Side-chain swaps in an antibody against a winged helix-turn-helix regulator

The starting design is an antibody Fv that sits against a mostly helical face of its target, a winged helix-turn-helix transcriptional regulator from Candidatus Faecousia sp. Nothing here comes from measurement: every structure and every effect on binding is predicted.

The target: MTQSKFGVCPLFTFEKIISGKWMLPVLHRVEQNDGIRFGALLRCFPEITKATLTKQLRKLERVGFVSRTEREGYPRNVEYHLTAVGQEFLRVFSKVEDWCEIYLSDKAERQAKASSQQEGT

The starting design: VH: EVQLQQSGAELVRPGALVKLSCKASGFTFDDYKIHWVKQRPEQGLEWIGWIITSFGKAIYDPRFRGKASITADTSSNTAYLQLSSLTSEDAAVYYCATTQRHLFGLMDYWGQGTTLTVSA VL: DIQMTQSPSSLFASLGGKVTITCKASQDIGNMLAWFQHKPGKGPRLLIHYASTLQPGIPSRFSGSGSGRDYSFSISNLEPEDIATYYCLQYRVLRTFGGGTKLEIK

Modelled complex:
């Protein structure tokens, strides 16, 4: 069967959403500048290609974190906005980041203490 | 609209203890992180540490462990930096800083700074 | 912990010119690098994060680049308001400022 008869695991879904080099940086930039245009986004990331940025924005739109607005007229302008779902995701991810900071700080202290005790014997 | 208001200048003796304050207002979140940064004219900026208020946990640069203590009172939105066993090397301007962005815990909002003078 | 070596420590430049400041990390920091402007009597101002991403409201004459351990910051079309001390900051493991670069304009 191409799909499991048991539902998709939420943690595997989360893992797929957060994968890739550019997704979080692009999402963060949209948070900083709501309504940012494609050209401005492209200029924020000098090393990203137009094709790669397009792919990342499509992924963010598909998962519901950003919305895309086309302004009528000439030239055409595309604006990207952070959705309520996107903002909720960033709040959750911020807690994960905070936990990681604390975990790494505590780990470094335990390792430093263990090394000092071995050397001080 | 985020504003950080720091306590006024301090003049203290060597060996003493001082507690500096940083009151935050204008946040759109109830969960925030306050950094403390030391600035001496010839030494530049030094990151002391930060407090992650949602976990009640302070994290320090190793050079400031035993010197600095960072706490917060969430009911008054005030963070504190306590410095102990003061020496002339502790004389500096101290800044608090925070962010309104969710990711990366950067310092895009800064207090005005508090000058600490240590005199013999 | 991660050490940051910032160069040069001071610069003199002409209005309308361009300057470049570098920071080298003691290990790979994965573009987790910011640039700050600091003027006397004020708190520092965040200009750039994630090596090259401009903060909202920062003029495009400020730019950043680099990867791994090696990062650069440039100001083009220098204006009198750019007189300041500039710092890099790594934020991959804790936070570490570079030594700073004092910019003076004639």
């Amino acid at each position: 069967m191409t799909q499991s008869k048991f539902g998709v695991c939420p943690l595997f879904t989360f893992e797929k959403i957060i994968s890739g080099k550019w997704m979080l940086p692009v999402l963060h930039r949209v948070e900083q500048n709501d309504g940012i245009r494609f050209g401005a986004l492209l200029r924020c990331f000098p090393e990203i290609t137009k094709a790669t940025l397009t792919k990342q924005l499509r992924k963010l739109e598909r998962v519901g974190f950003v919305s895309r607005t086309e302004r009528e007229g000439y030239p055409r302008n595309v604006e990207y906005h952070l959705t309520a779902v996107g903002q909720e995701f960033l709040r959750v991810f911020s807690k994960v980041e905070d936990w990681c900071e604390i975990y790494l700080s505590d780990k470094a202290e335990r390792q430093a203490k263990a090394s000092s005790q071995q050397e001080g014997t | 609209e985020v504003q950080l208001q720091q306590s006024g200048a301090e003049l203290v003796r060597p060996g003493a203890l001082v507690k500096l304050s940083c009151k935050a207002s204008g946040f759109t979140f109830d969960d925030y992180k306050i950094h403390w940064v030391k600035q001496r004219p010839e030494q530049g900026l030094e990151w002391i540490g930060w407090i992650i208020t949602s976990f009640g946990k302070a994290i320090y640069d190793p050079r400031f462990r035993g010197k600095a203590s960072i706490t917060a009172d969430t009911s008054s939105n005030t963070a504190y930096l306590q410095l102990s066993s003061l020496t002339s090397e502790d004389a500096a301007v101290y800044y608090c800083a925070t962010t309104q962005r969710h990711l990366f815990g950067l310092m895009d909002y800064w207090g005005q700074g508090t000058t600490l003078t240590v005199s013999a | 912990d991660i050490q940051m070596t910032q160069s040069p420590s001071s610069l003199f430049a002409s209005l309308g010119g361009k300057v470049t400041i570098t920071c080298k990390a003691s290990q790979d920091i994965g573009n987790m690098l910011a640039w700050f402007q600091h003027k006397p009597g004020k708190g520092p101002r965040l200009l750039i994060h994630y090596a090259s991403t401009l903060q909202p409201g920062i003029p495009s004459r400020f730019s950043g680049s680099g990867s791994g351990r090696d990062y650069s910051f440039s100001i083009s079309n220098l204006e009198p308001e750019d007189i300041a001390t500039y710092y890099c900051l790594q934020y991959r493991v804790l936070r570490t400022f570079g030594g700073g670069t004092k910019l003076e304009i004639k």

HC and LC mark the antibody's heavy and light chains, and residues without either label belong to the target. Numbering runs sequentially along each chain and follows no antibody scheme.

CDR-H2 lies along the target helix bearing D98, E101 and I102, with HC K33 and LC R95 adding salt bridges to D98 and E101, respectively. CDR-H3 reaches both that helix, around L90 and E97, and another bearing H28, E31 and Q32. CDR-L2 meets R29, Q32 and the loop at P46. Each design below is made from the best one so far, called the parent.

The first swap is LC H49->N, at a framework position where histidine hydrogen-bonds to Q32. Predicted affinity for the target is maintained, and the parent stays. Asparagine only grazes H28 and Q32. Elsewhere, LC Y50 settles against R29 and F45, while HC K57 loses its salt bridge to D106, so gains and losses may cancel.

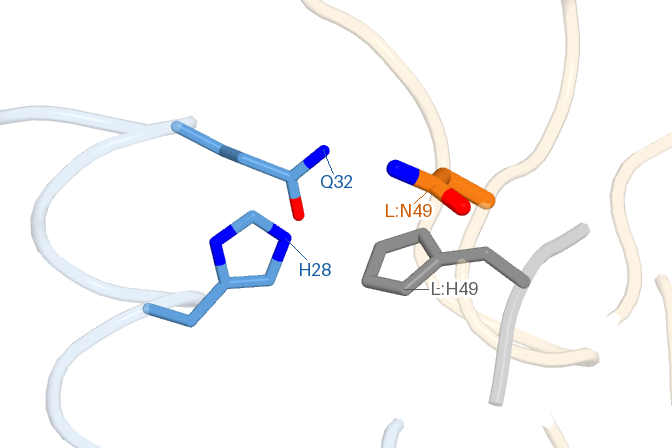
LC H49->N beside H28 and Q32, with the old side chain in gray, the new one in orange and target residues in blue. Throughout, dashed lines are the polar contacts of just the one model drawn; some don't hold up in repeat predictions, and the text doesn't count them.

HC K57->I replaces a CDR-H2 lysine that rests on I102 and pairs with D106. Computed binding strength seems level with the parent, so the swap is left behind. Isoleucine keeps the I102 contact and gives up the salt bridge. That pairing may be worth little, as is common for charges that water can easily reach.

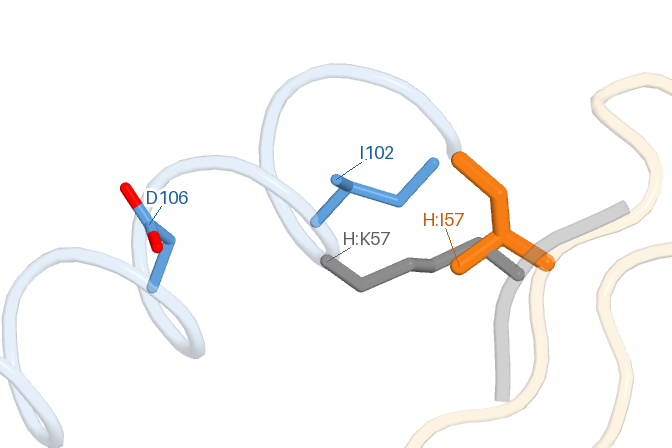
HC K57->I with the target's I102 and D106.

In CDR-L2, LC L54->A shortens a leucine whose backbone hydrogen-bonds to R29. This design roughly matches the parent in predicted binding and is not kept. Alanine has no lasting contact with the target, which suggests that neither the leucine side chain nor that hydrogen bond is essential here.

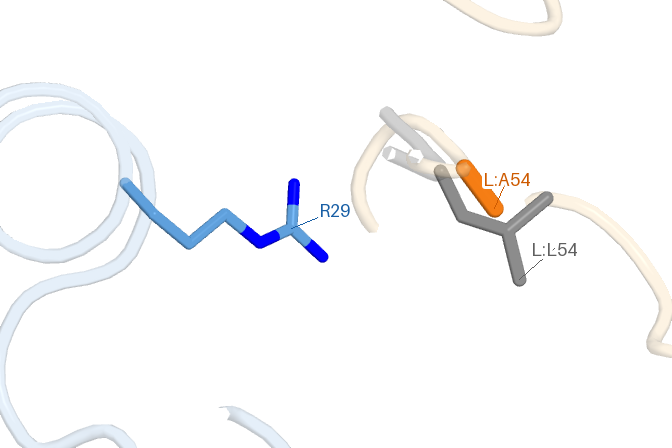
LC L54->A with the target's R29.

LC H49->Y returns to the framework histidine that bonds to Q32. Modelled binding holds, and the parent is unchanged. Tyrosine also hydrogen-bonds to Q32 and leans against it as well. With histidine, asparagine and tyrosine faring alike, this position appears to have little say in the result.

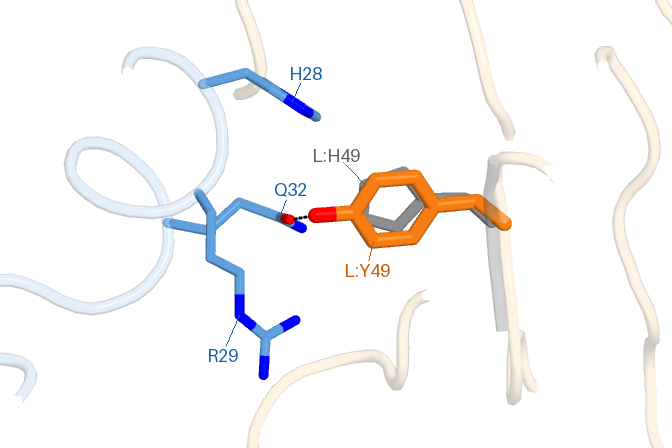
LC H49->Y near the target's H28, R29 and Q32.

LC S52->I puts a larger, nonpolar side chain in place of the CDR-L2 serine touching P46. The variant's expected binding is on par with the parent's, and serine stays. Isoleucine touches C44 instead, and the salt bridge from HC K57 to D106 drops away. Exchanging one nearby contact for another apparently gains nothing.

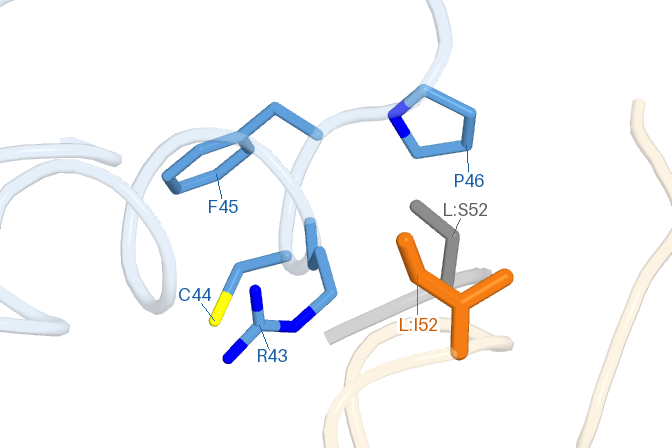
LC S52->I alongside the target's R43, C44, F45 and P46.

The next design combines HC H102->P with LC R92->L. The CDR-H3 histidine lies against E31, L90 and R91 and makes a backbone hydrogen bond to E31, while the CDR-L3 arginine has no consistent target contact. Predicted affinity is about the same, and neither swap is carried forward. Proline keeps the same neighbours, with a backbone hydrogen bond now going to S94, and the leucine finds no steady partner. The preserved packing may explain the tolerance, though neither swap is tested alone.

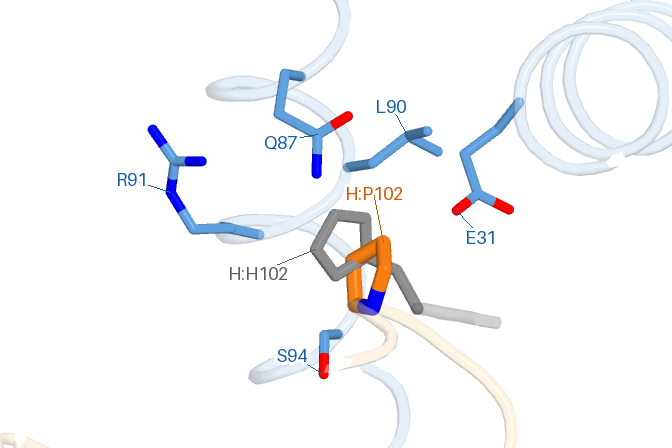
HC H102->P among the target's E31, Q87, L90, R91 and S94.

HC F104->N changes a CDR-H3 phenylalanine that rests on H28 and bonds to E97 through its backbone. Computed binding strength looks level with the parent, which keeps its phenylalanine. Asparagine preserves both interactions and adds a hydrogen bond to H28, so a polar contact may make up for the missing ring.

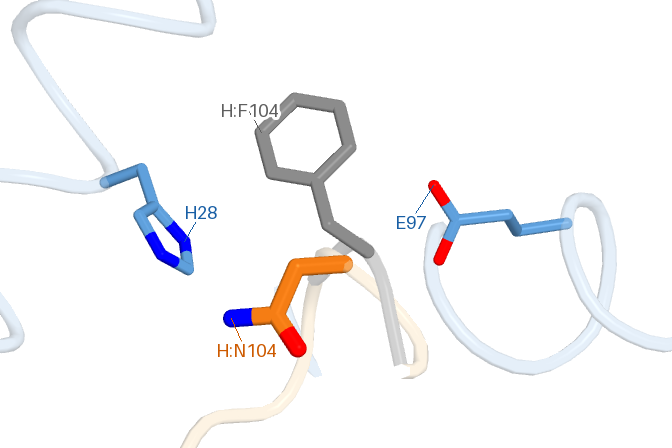
HC F104->N with the target's H28 and E97.

Also in CDR-H3, HC R101->H replaces an arginine that lies along E31 and Q32 and hydrogen-bonds to the Q32 backbone. This design outperforms the parent in predicted binding and becomes the new parent. Histidine loses that hydrogen bond but touches H28 as well as E31 and Q32, and neighbouring HC H102 gains contact with S94. A compact ring probably fits this helix surface better than a long, flexible arginine, even with the acidic E31 close by.

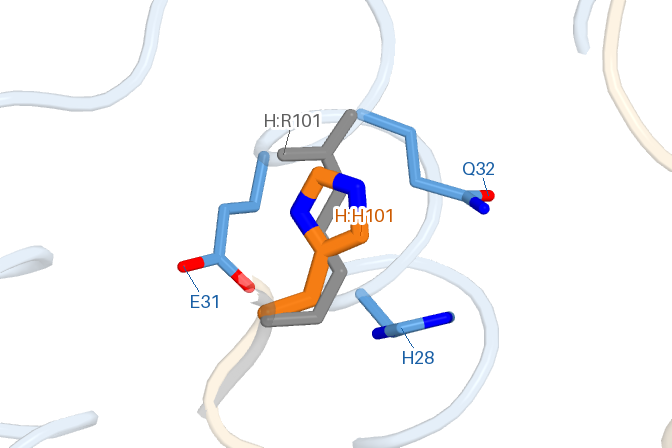
HC R101->H beside the target's H28, E31 and Q32.

HC I52->W enlarges a CDR-H2 isoleucine that sits against D98 in the current parent. Modelled binding worsens sharply, and the swap is dropped. Tryptophan spreads over K95, D98, W99 and I102, and HC W50 gains contacts with D98 and E101. However, the hydrogen bonds from HC K33 to S94 and from HC S54 to D98 disappear, and HC F55 comes away from D98. The bulky ring seems to disturb its neighbours' fit, at a cost its own contacts cannot repay.

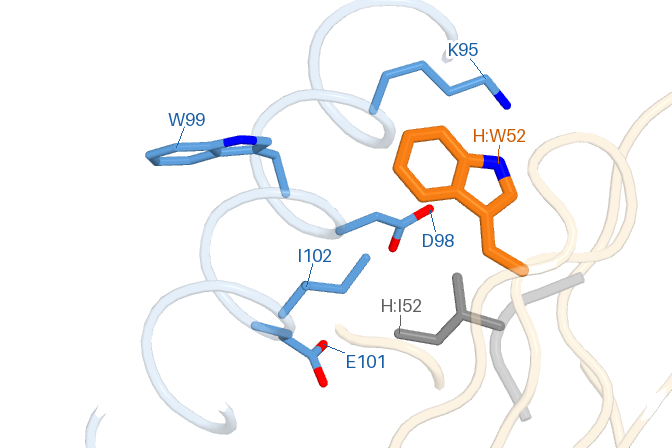
HC I52->W with the target's K95, D98, W99, E101 and I102.

HC F104->L and HC G105->H come together in CDR-H3. In this parent, the phenylalanine covers L24, P25 and H28 and has its backbone bond to E97, which the glycine only brushes. The variant's predicted binding is weaker than the parent's, so both swaps are discarded.

Leucine retains only H28, and the new histidine presses against E97 and hydrogen-bonds to it. The backbone bond from HC position 104 is gone, as are hydrogen bonds from HC H102 to E31 and S94 and from HC K33 to S94. Since asparagine was tolerated at HC position 104 in the earlier parent, losing the ring may not be the whole explanation. Replacing glycine could strain the loop, but the two effects cannot be separated.

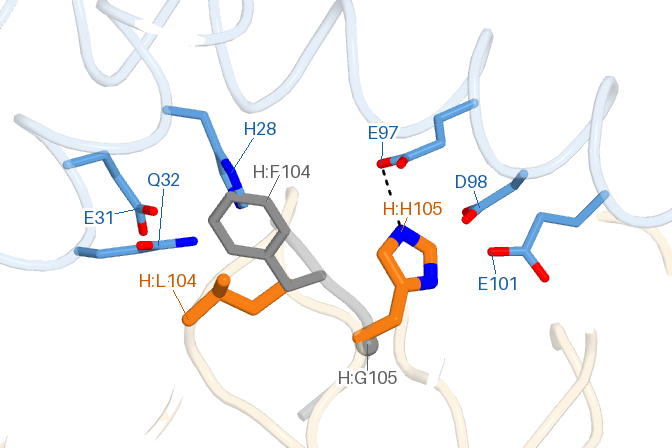
HC F104->L and HC G105->H near H28, E31, Q32, E97, D98 and E101, with the old binder laid onto the new pose.

Another CDR-H3 pair is HC H101->Y with HC H102->Y. The first histidine touches H28, E31 and Q32. The second rests on L90, R91 and S94 and hydrogen-bonds to E31 and S94. Predicted affinity improves, and both tyrosines pass into the parent. They pack against the same residues as the histidines, although the hydrogen bonds from HC position 102 are lost, along with the one from HC K33 to S94. Larger rings may cover these surfaces more fully, but neither swap can be credited alone.

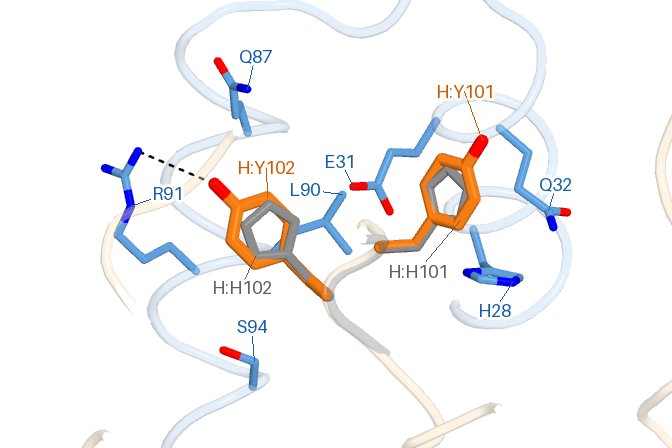
HC H101->Y and HC H102->Y among the target's H28, E31, Q32, Q87, L90, R91 and S94.

In CDR-H1, HC K33->R exchanges a lysine that lies against D98 and forms a salt bridge with it. Computed binding strength seems level with the parent, and lysine stays. Arginine keeps the salt bridge without the close packing, suggesting that either positive side chain can serve.

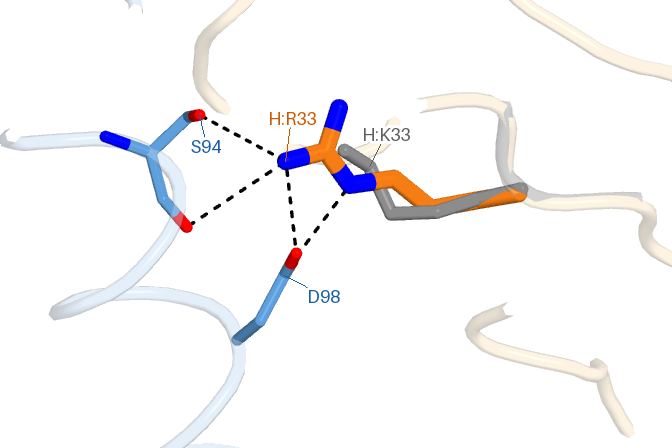
HC K33->R with the target's S94 and D98.

LC T53->R alters a CDR-L2 threonine that now touches C44 and F45. This design matches the parent in modelled binding and is set aside. Arginine keeps only F45, while HC F104 loses L24 and P25 and LC Y50 loses P25. The contacts do not explain why these losses cost so little.

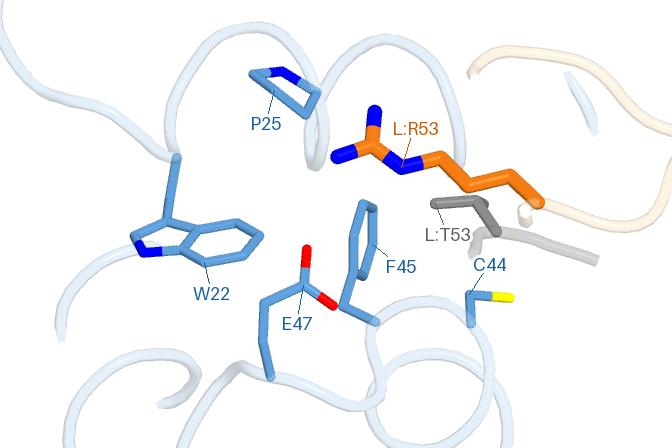
LC T53->R near the target's W22, P25, C44, F45 and E47.

LC T53->I replaces the same threonine, beside C44 and F45, with a similarly branched but nonpolar residue. Predicted binding improves, and the swap is kept. Like arginine, isoleucine touches only F45, but it costs no contacts elsewhere. A compact hydrophobic side chain plausibly suits the phenyl ring while leaving the surrounding packing intact.

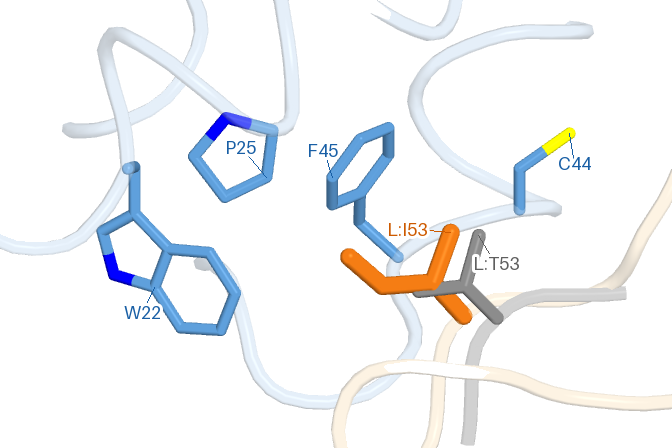
LC T53->I near the target's W22, P25, C44 and F45.

This last design is the best overall. It carries HC R101->Y (by way of histidine), HC H102->Y and LC T53->I. Its interface is modelled with confidence, and its predicted binding is far better than the starting design's.

The final design: VH: EVQLQQSGAELVRPGALVKLSCKASGFTFDDYKIHWVKQRPEQGLEWIGWIITSFGKAIYDPRFRGKASITADTSSNTAYLQLSSLTSEDAAVYYCATTQYYLFGLMDYWGQGTTLTVSA VL: DIQMTQSPSSLFASLGGKVTITCKASQDIGNMLAWFQHKPGKGPRLLIHYASILQPGIPSRFSGSGSGRDYSFSISNLEPEDIATYYCLQYRVLRTFGGGTKLEIK

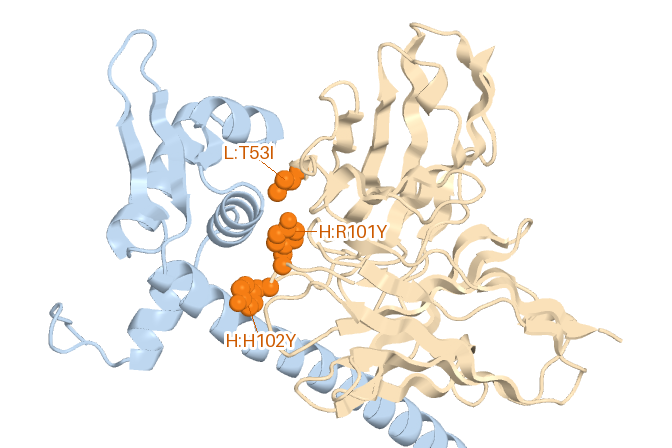
The whole final complex, with the target in pale blue, the binder in pale orange and side chains that differ from the start as orange spheres.

Against this target, the predictions favor an aromatic CDR-H3 spanning the two helices, with HC Y101 on H28, E31 and Q32 and HC Y102 on L90, R91 and S94. HC L103 and HC F104 cover the nonpolar surface around L24, and the latter's backbone bonds to E97. At LC position 53, they favor a compact hydrophobic residue against F45.

Around D98, the best model keeps a positive charge at HC position 33, a hydrogen bond from HC S54, and packing from HC I52 and HC F55. There is more latitude at LC positions 49, 52 and 54 and HC position 57, where the swaps tried change little. The predictions argue against tryptophan's bulk at HC position 52 and against pairing leucine at HC position 104 with histidine at 105. Both designs make new contacts while losing established ones, so a swap is best judged by how the whole interface fits afterwards.